Side-chain substitutions in an antibody Fv directed at a damselfish immunoglobulin domain-containing protein

The target was an immunoglobulin domain-containing protein from Pomacentridae, with the sequence: SLHLPQFLLQPSVLLQLLDGNAGLLNSNLGLHTGMEGENITVTCSFSVSGHRKFFCREKCEEGNILIETTEDAAENGRYSIKYEDKPFPSDNYLHVSIKQLKKSDSGWYRCALDRSFLPSSSWDFEIAVKEGEFLSFFLCF

The starting binder was an antibody Fv, with the sequences: VH: EVQLQESGPSLVKPSQTLSLTCSVTGVSITRIDLNWIRKFPGNKFEYMGYISNNGYTNYNPSLKSRISFTRDTSKNQFYLKLNSVTTEDTATYYCAILEEMIWGAGTTVTVSS VL: DVVMTQSPVSLPVSLGDQASISCRSSQSLVFSDGNTFLHWFLQKPGQSPKLLIYKASNRYSGVPDRFSGSGSGTDFTFKISRVEAEDLGVYFCFQTYTTPVTFGGGTKLEIK

All complexes described here were modelled, so every structure and binding outcome is a prediction rather than a measurement. Residues are numbered sequentially along each chain, not by an antibody scheme. Binder residues carry the prefix VH or VL, and those without a prefix belong to the target.

The site was formed mainly by target loops. In the starting model, the hydrophobic stretch F117, L118 and P119 lay against VL F37, with VL L51, VL Y54, VL Y60 and VH M101 also gathered around F117. A more polar region faced the heavy chain, where VH D33 hydrogen-bonded to S49, VH N53 hydrogen-bonded to N92, and VH R31 formed salt bridges with D72 and D85. VH N54 and VH Y56 engaged the loop around F88. Each mutant was built on, and compared with, the best design up to that point, termed the current lead.

1. The VL T98V mutant's predicted affinity stayed about level with that of the starting design. This CDR-L3 threonine only grazed N21, and the similarly sized valine made equally marginal contact with G20, N21 and A22. The hydroxyl therefore appeared to contribute little at this edge of the site, and the mutation was not retained.

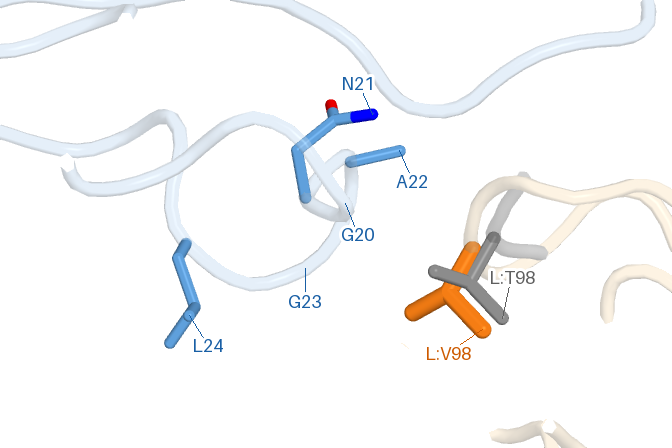
VL T98V is shown near target residues G20 to L24, with the old side chain in gray, the new one in orange and the target's residues in blue. Each close-up shows one of several predicted models, with close polar atoms joined by dashes; the description keeps to bonds found in a majority of the models.

2. When introduced into the binder, VL F31L greatly impaired predicted binding. The CDR-L1 phenylalanine had rested against L24 and P119, whereas the mutant could not be placed reliably on the target. Aromatic rings stack well against proline, and the smaller, branched leucine probably could not supply the same flat surface.

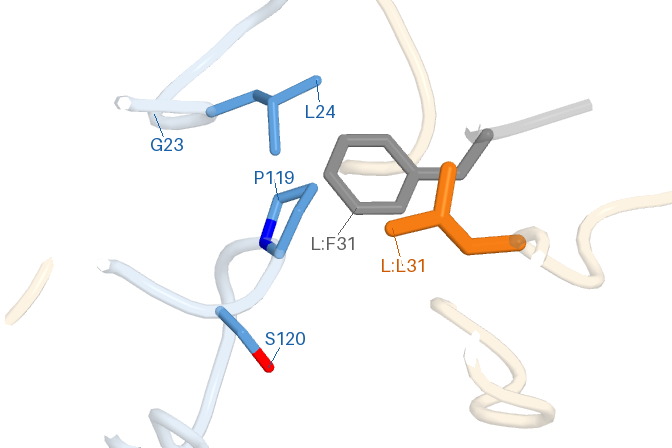
VL F31L is shown with target residues G23, L24, P119 and S120.

3. VL F37L was predicted to weaken the complex severely. This phenylalanine, also in CDR-L1, had spanned F117, L118 and P119, and its replacement left no dependable binding orientation. Hydrophobicity alone seemed insufficient here, perhaps because covering the whole stretch required the breadth of a ring. The starting design remained the current lead.

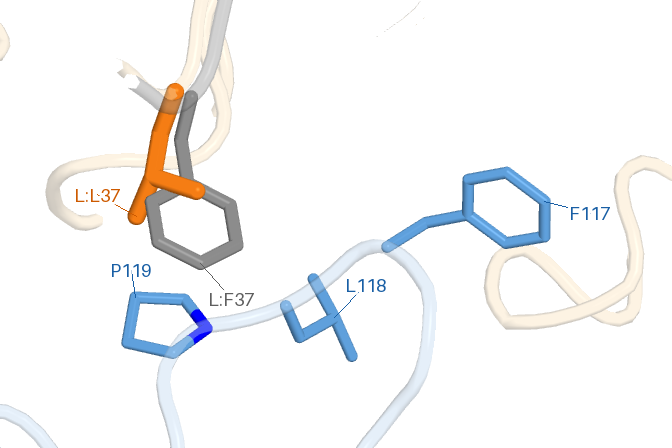
VL F37L is laid onto the earlier design's pose, beside target residues F117, L118 and P119.

4. The VH L98F mutant's computed affinity for the target was roughly maintained. The CDR-H3 leucine had brushed F117, and phenylalanine reached L118 as well without packing firmly against either. Meanwhile, VH E99 lost its packing against R115. The added bulk seemed to bring no net benefit, and leucine was kept.

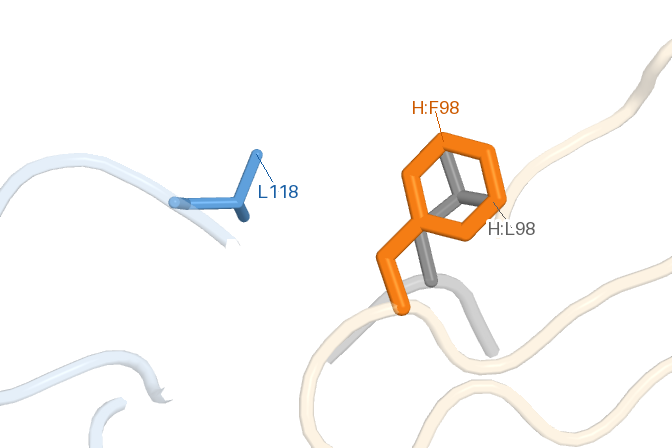
VH L98F is shown beside target residue L118.

5. With VH T30V, predicted affinity remained close to that of the current lead. Threonine and valine alike made only glancing contact with D85 from this CDR-H1 position, which was probably too peripheral for the exchange of a hydroxyl for a methyl group to matter. The mutation was not carried forward.

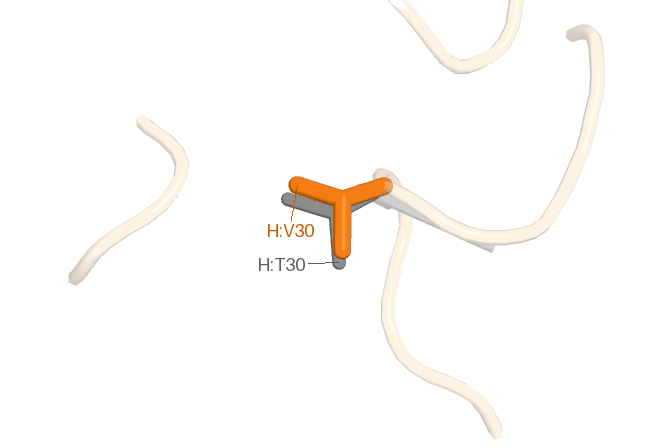
VH T30V is shown with no target residue close enough to be drawn.

6. Introducing VH S52R sharply impaired modelled binding. The small CDR-H2 serine had lain just within reach of S47, and with arginine no credible arrangement of the complex emerged. Since serine offered little direct contact to lose, the likelier cause was that a long, charged side chain could not be accommodated beside this loop. Serine was retained.

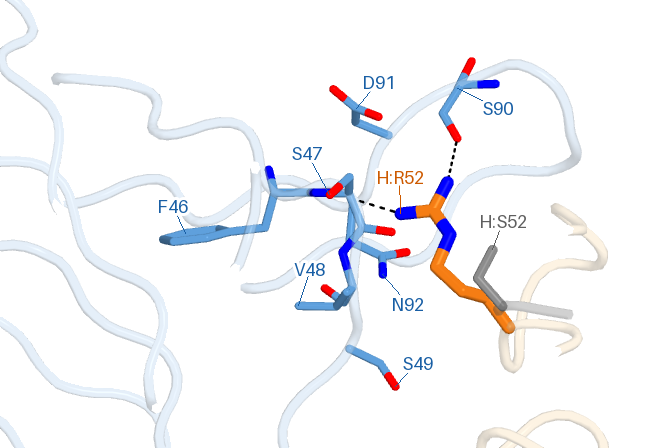
VH S52R is shown with target residues F46 to S49 and S90 to N92.

7. VH E99M was predicted to strengthen the complex. The CDR-H3 glutamate had hydrogen-bonded to the backbone of H51 and lain against R115 without forming a salt bridge. Methionine gave up the hydrogen bond, preserved the contact with R115 and added packing against G50. A flexible, uncharged side chain may have filled this space while avoiding the cost of stripping water from a carboxylate. This mutant became the current lead.

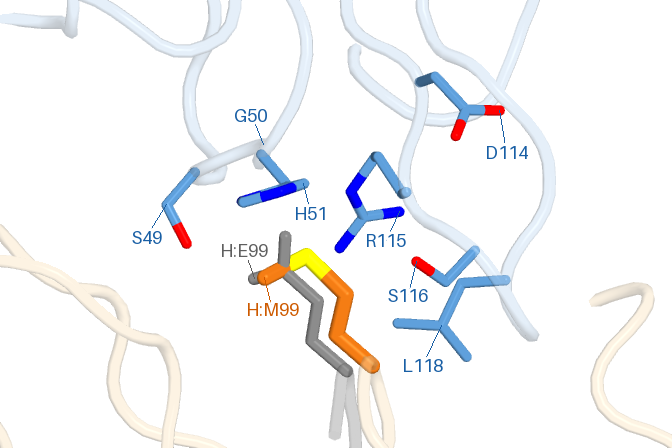
VH E99M is shown among target residues including G50, H51, R115 and L118.

8. For the double mutant VH M99L and VL D33V, predicted affinity decreased steeply. The methionine had packed against G50 and R115, while the CDR-L1 aspartate had only skimmed S120, and the mutant's placement was too uncertain to assign new contacts. Leucine's branching may have fitted poorly, or the light-chain loop may have needed its aspartate, but these effects could not be separated. Neither mutation was kept.

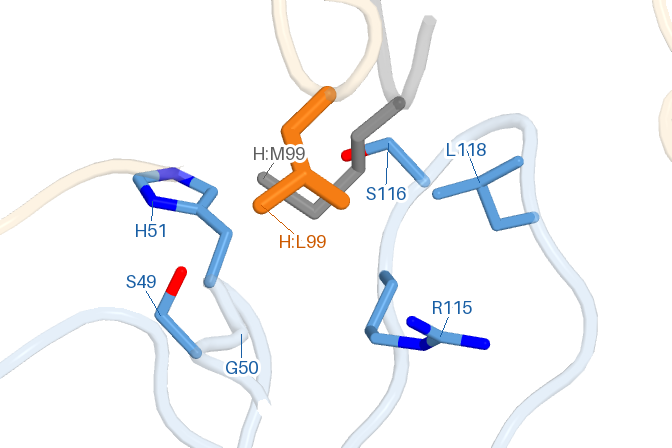
VH M99L is shown with target residues S49 to H51, R115, S116 and L118.

9. With VH I32N and VH N53H, computed affinity sank below that of the current lead. In CDR-H1, asparagine remained as marginal to S49 as isoleucine had been. In CDR-H2, histidine kept the hydrogen bond to N92 but packed against V48 and N92 in place of S49, and VH D33 lost its bond to the S49 backbone. A new hydrogen bond from VH E100 to H51 and new packing of VL H39 against F117 apparently did not offset the looser hold on S49. The pair was discarded.

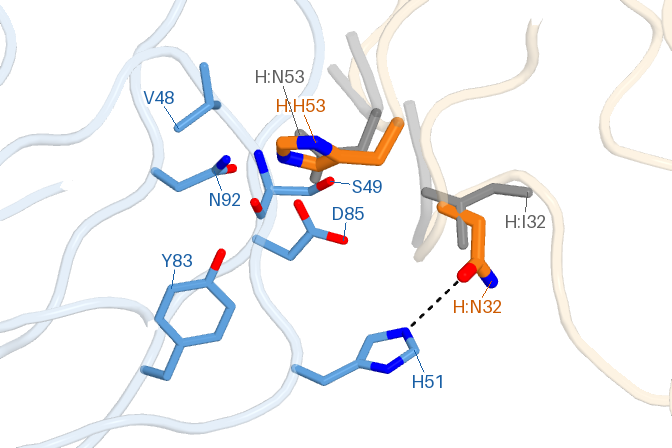
VH N53H and VH I32N are shown with target residues including V48, S49 and N92.

10. When introduced together, VH D33S and VH N58L greatly impaired predicted binding. In the current lead, the CDR-H1 aspartate packed against V48, hydrogen-bonded to the side chain and backbone of S49, and formed a salt bridge with R115. The CDR-H2 asparagine had no persistent target contact. The mutant lacked a well-defined binding mode and was set aside. Loss of the carboxylate was the more plausible cause, although the pairing did not isolate it.

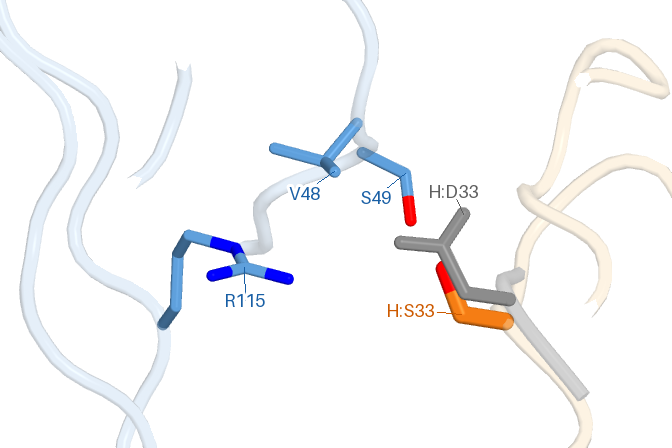
VH D33S is laid onto the earlier design's pose, beside target residues V48, S49 and R115.

11. VH R31I combined with VL T99I was predicted to weaken the complex. Despite lying near the like-charged K53, the CDR-H1 arginine had paired with D72 and D85. Isoleucine merely brushed S49 and D85, and the binder shifted on the target. The new CDR-L3 isoleucine grazed A22, where threonine had made no lasting contact. Removal of the salt bridges probably explained the decline, though either mutation could have contributed, and neither was retained.

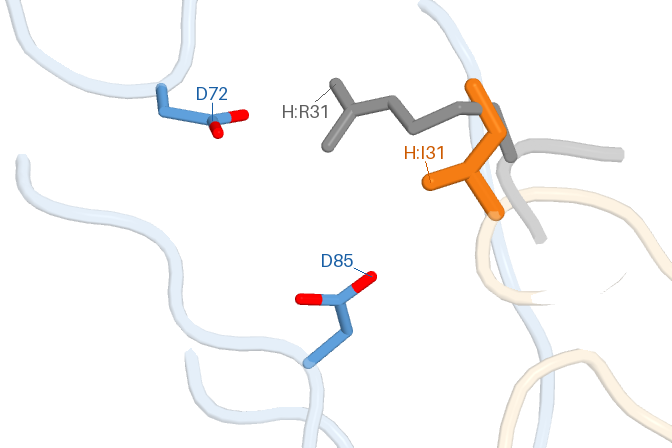
VH R31I is shown with target residues D72 and D85.

12. The VL T96V mutant's predicted affinity for the target increased. The CDR-L3 threonine had hydrogen-bonded to the backbone of F117 and packed against L118, and valine kept only the packing. However, CDR-H3 engaged more closely: VH L98 packed against L118, VH M99 formed a main-chain hydrogen bond with F117, and VH E100 hydrogen-bonded to S116. A nonpolar neighbour may have let the hydrophobic loop settle better between the chains. This mutant, which also carried VH E99M, became the current lead.

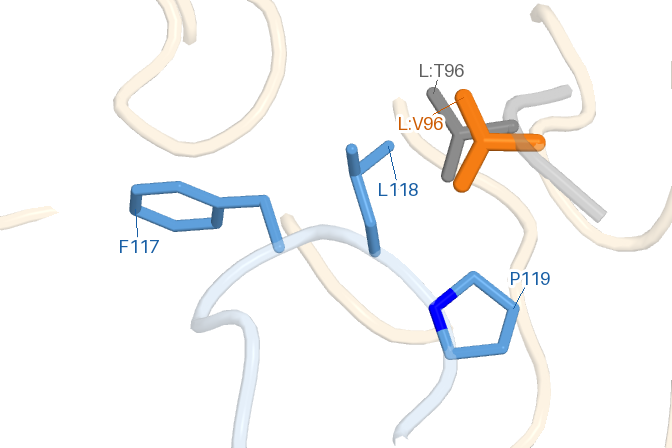
VL T96V is shown with target residues F117, L118 and P119.

13. The VH D33Q mutant's modelled affinity fell far below that of the current lead. Aspartate had hydrogen-bonded to S49 and paired with R115, whereas glutamine yielded no trustworthy complex. Glutamine can form hydrogen bonds but is longer and neutral. Together with the earlier serine-containing mutant, this suggested a need for aspartate's charge, its particular reach, or both, and it was kept.

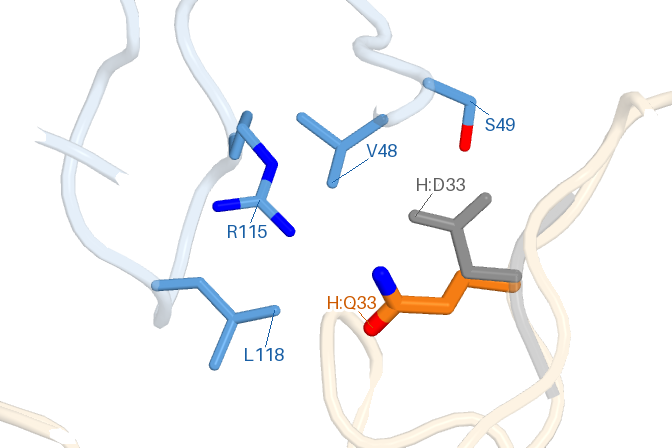
VH D33Q is laid onto the earlier design's pose, beside target residues V48, S49, R115 and L118.

14. Placing VH E100I in the binder severely impaired predicted binding. The CDR-H3 glutamate had hydrogen-bonded to S116, but isoleucine lay against F88, on a different loop. The binder had moved, taking VH R31 away from D72, D85 and K53. Replacing a polar contact with a hydrophobic group may have encouraged a poorer orientation, and the mutation was rejected.

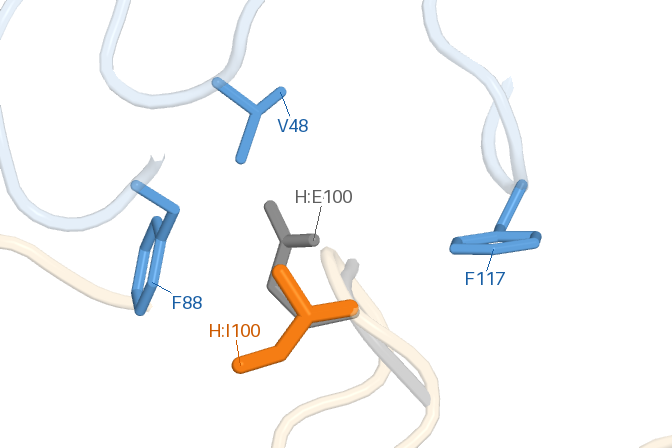
VH E100I is shown with the old binder laid onto the new pose, near target residues V48, F88 and F117.

15. VH Y50W together with VL Y97L was predicted to strengthen the complex. In CDR-H2, tryptophan packed against V48 as tyrosine had, and in CDR-L3, leucine kept the same faint contact with P119. The contacts thus did not explain the gain. The larger indole might have covered V48 more fully, but neither mutation could be credited alone. Both were incorporated into the current lead.

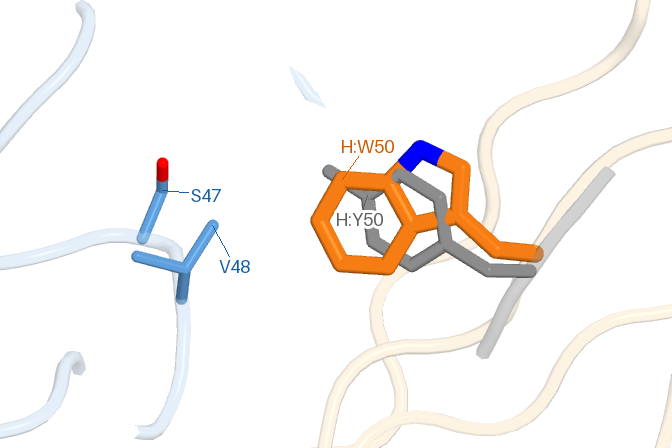
VH Y50W is shown with target residues S47 and V48.

16. With VL F37W and VL L97I, computed affinity was approximately maintained. Tryptophan covered F117, L118 and P119 as phenylalanine had, and isoleucine stayed at the fringe of P119. VH N54 gained a hydrogen bond to Q10, while VH M99 lost its packing against L118 and VL K55 its bond to the S116 backbone. Set against VL F37L, the result suggested that this position needed an aromatic ring but tolerated a larger one. The current lead was unchanged.

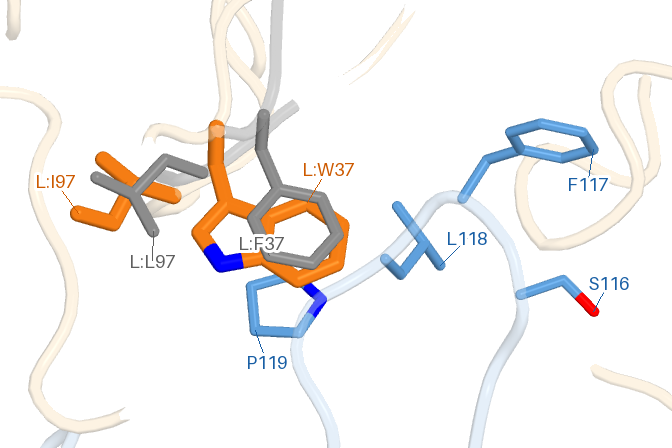
VL F37W and VL L97I are shown with target residues S116 to P119.

17. With VH R31K and VL V96I, predicted affinity dropped far below that of the current lead. Lysine preserved the positive charge but made no stable contact, forfeiting arginine's salt bridges to D72 and D85. Isoleucine met Q6 and F117 instead of L118, and in the shifted complex VH D33 and VH N53 lost contacts with S49. Arginine's broad guanidinium group may have been necessary, or isoleucine may have been too large beside L118. The pair did not distinguish these explanations and was not kept.

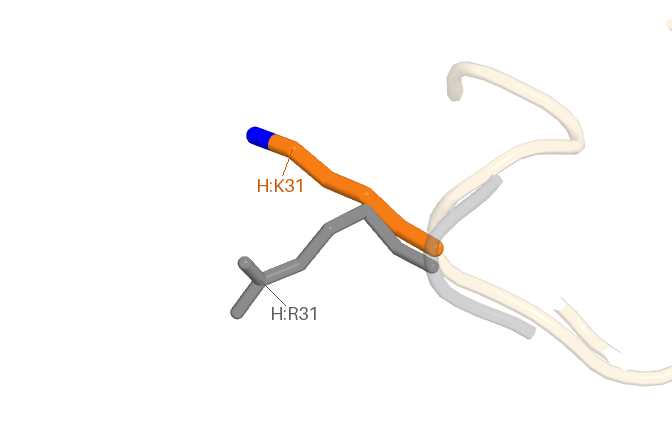
VH R31K is shown with the old binder laid onto the new pose and no target residue close enough to be drawn.

The best design overall was mutant 15, which carried VH Y50W, VH E99M, VL T96V and VL Y97L. It was predicted to bind far better than the starting Fv, and its interface was modelled with confidence.

Its sequences were: VH: EVQLQESGPSLVKPSQTLSLTCSVTGVSITRIDLNWIRKFPGNKFEYMGWISNNGYTNYNPSLKSRISFTRDTSKNQFYLKLNSVTTEDTATYYCAILMEMIWGAGTTVTVSS VL: DVVMTQSPVSLPVSLGDQASISCRSSQSLVFSDGNTFLHWFLQKPGQSPKLLIYKASNRYSGVPDRFSGSGSGTDFTFKISRVEAEDLGVYFCFQVLTTPVTFGGGTKLEIK

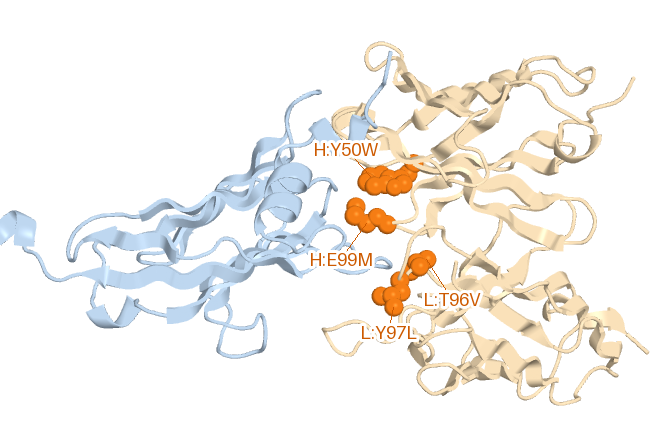
The whole final complex is shown with the target in pale blue, the binder in pale orange and the side chains that differ from the start as orange spheres.

Taken together, the predictions favored a hydrophobic enclosure for F117, L118 and P119. This comprised aromatic rings at VL 31 and VL 37 and a compact nonpolar valine at VL 96, with methionine preferred to glutamate at VH 99, against G50, R115 and L118. VL H39, VL L51, VL Y54, VL Y60 and VH M101 surrounded F117, while VH N54 and VH Y56 held the F88 loop, although none of these was varied. Tryptophan at VH 50, over V48, was favored in combination with leucine at VL 97.

Around this core, the predictions favored specific polar partners: arginine at VH 31 for D72 and D85, aspartate at VH 33 for S49, asparagine at VH 53 for S49 and N92, and glutamate at VH 100 for S116. The evidence for VH 31 and VH 53 came only from double mutants. The models disfavored replacing these polar residues, even conservatively, exchanging the CDR-L1 phenylalanines for leucine, or placing a long, charged side chain at VH 52. Added hydrophobicity at the peripheral positions VH 30 and VL 98 brought no predicted benefit.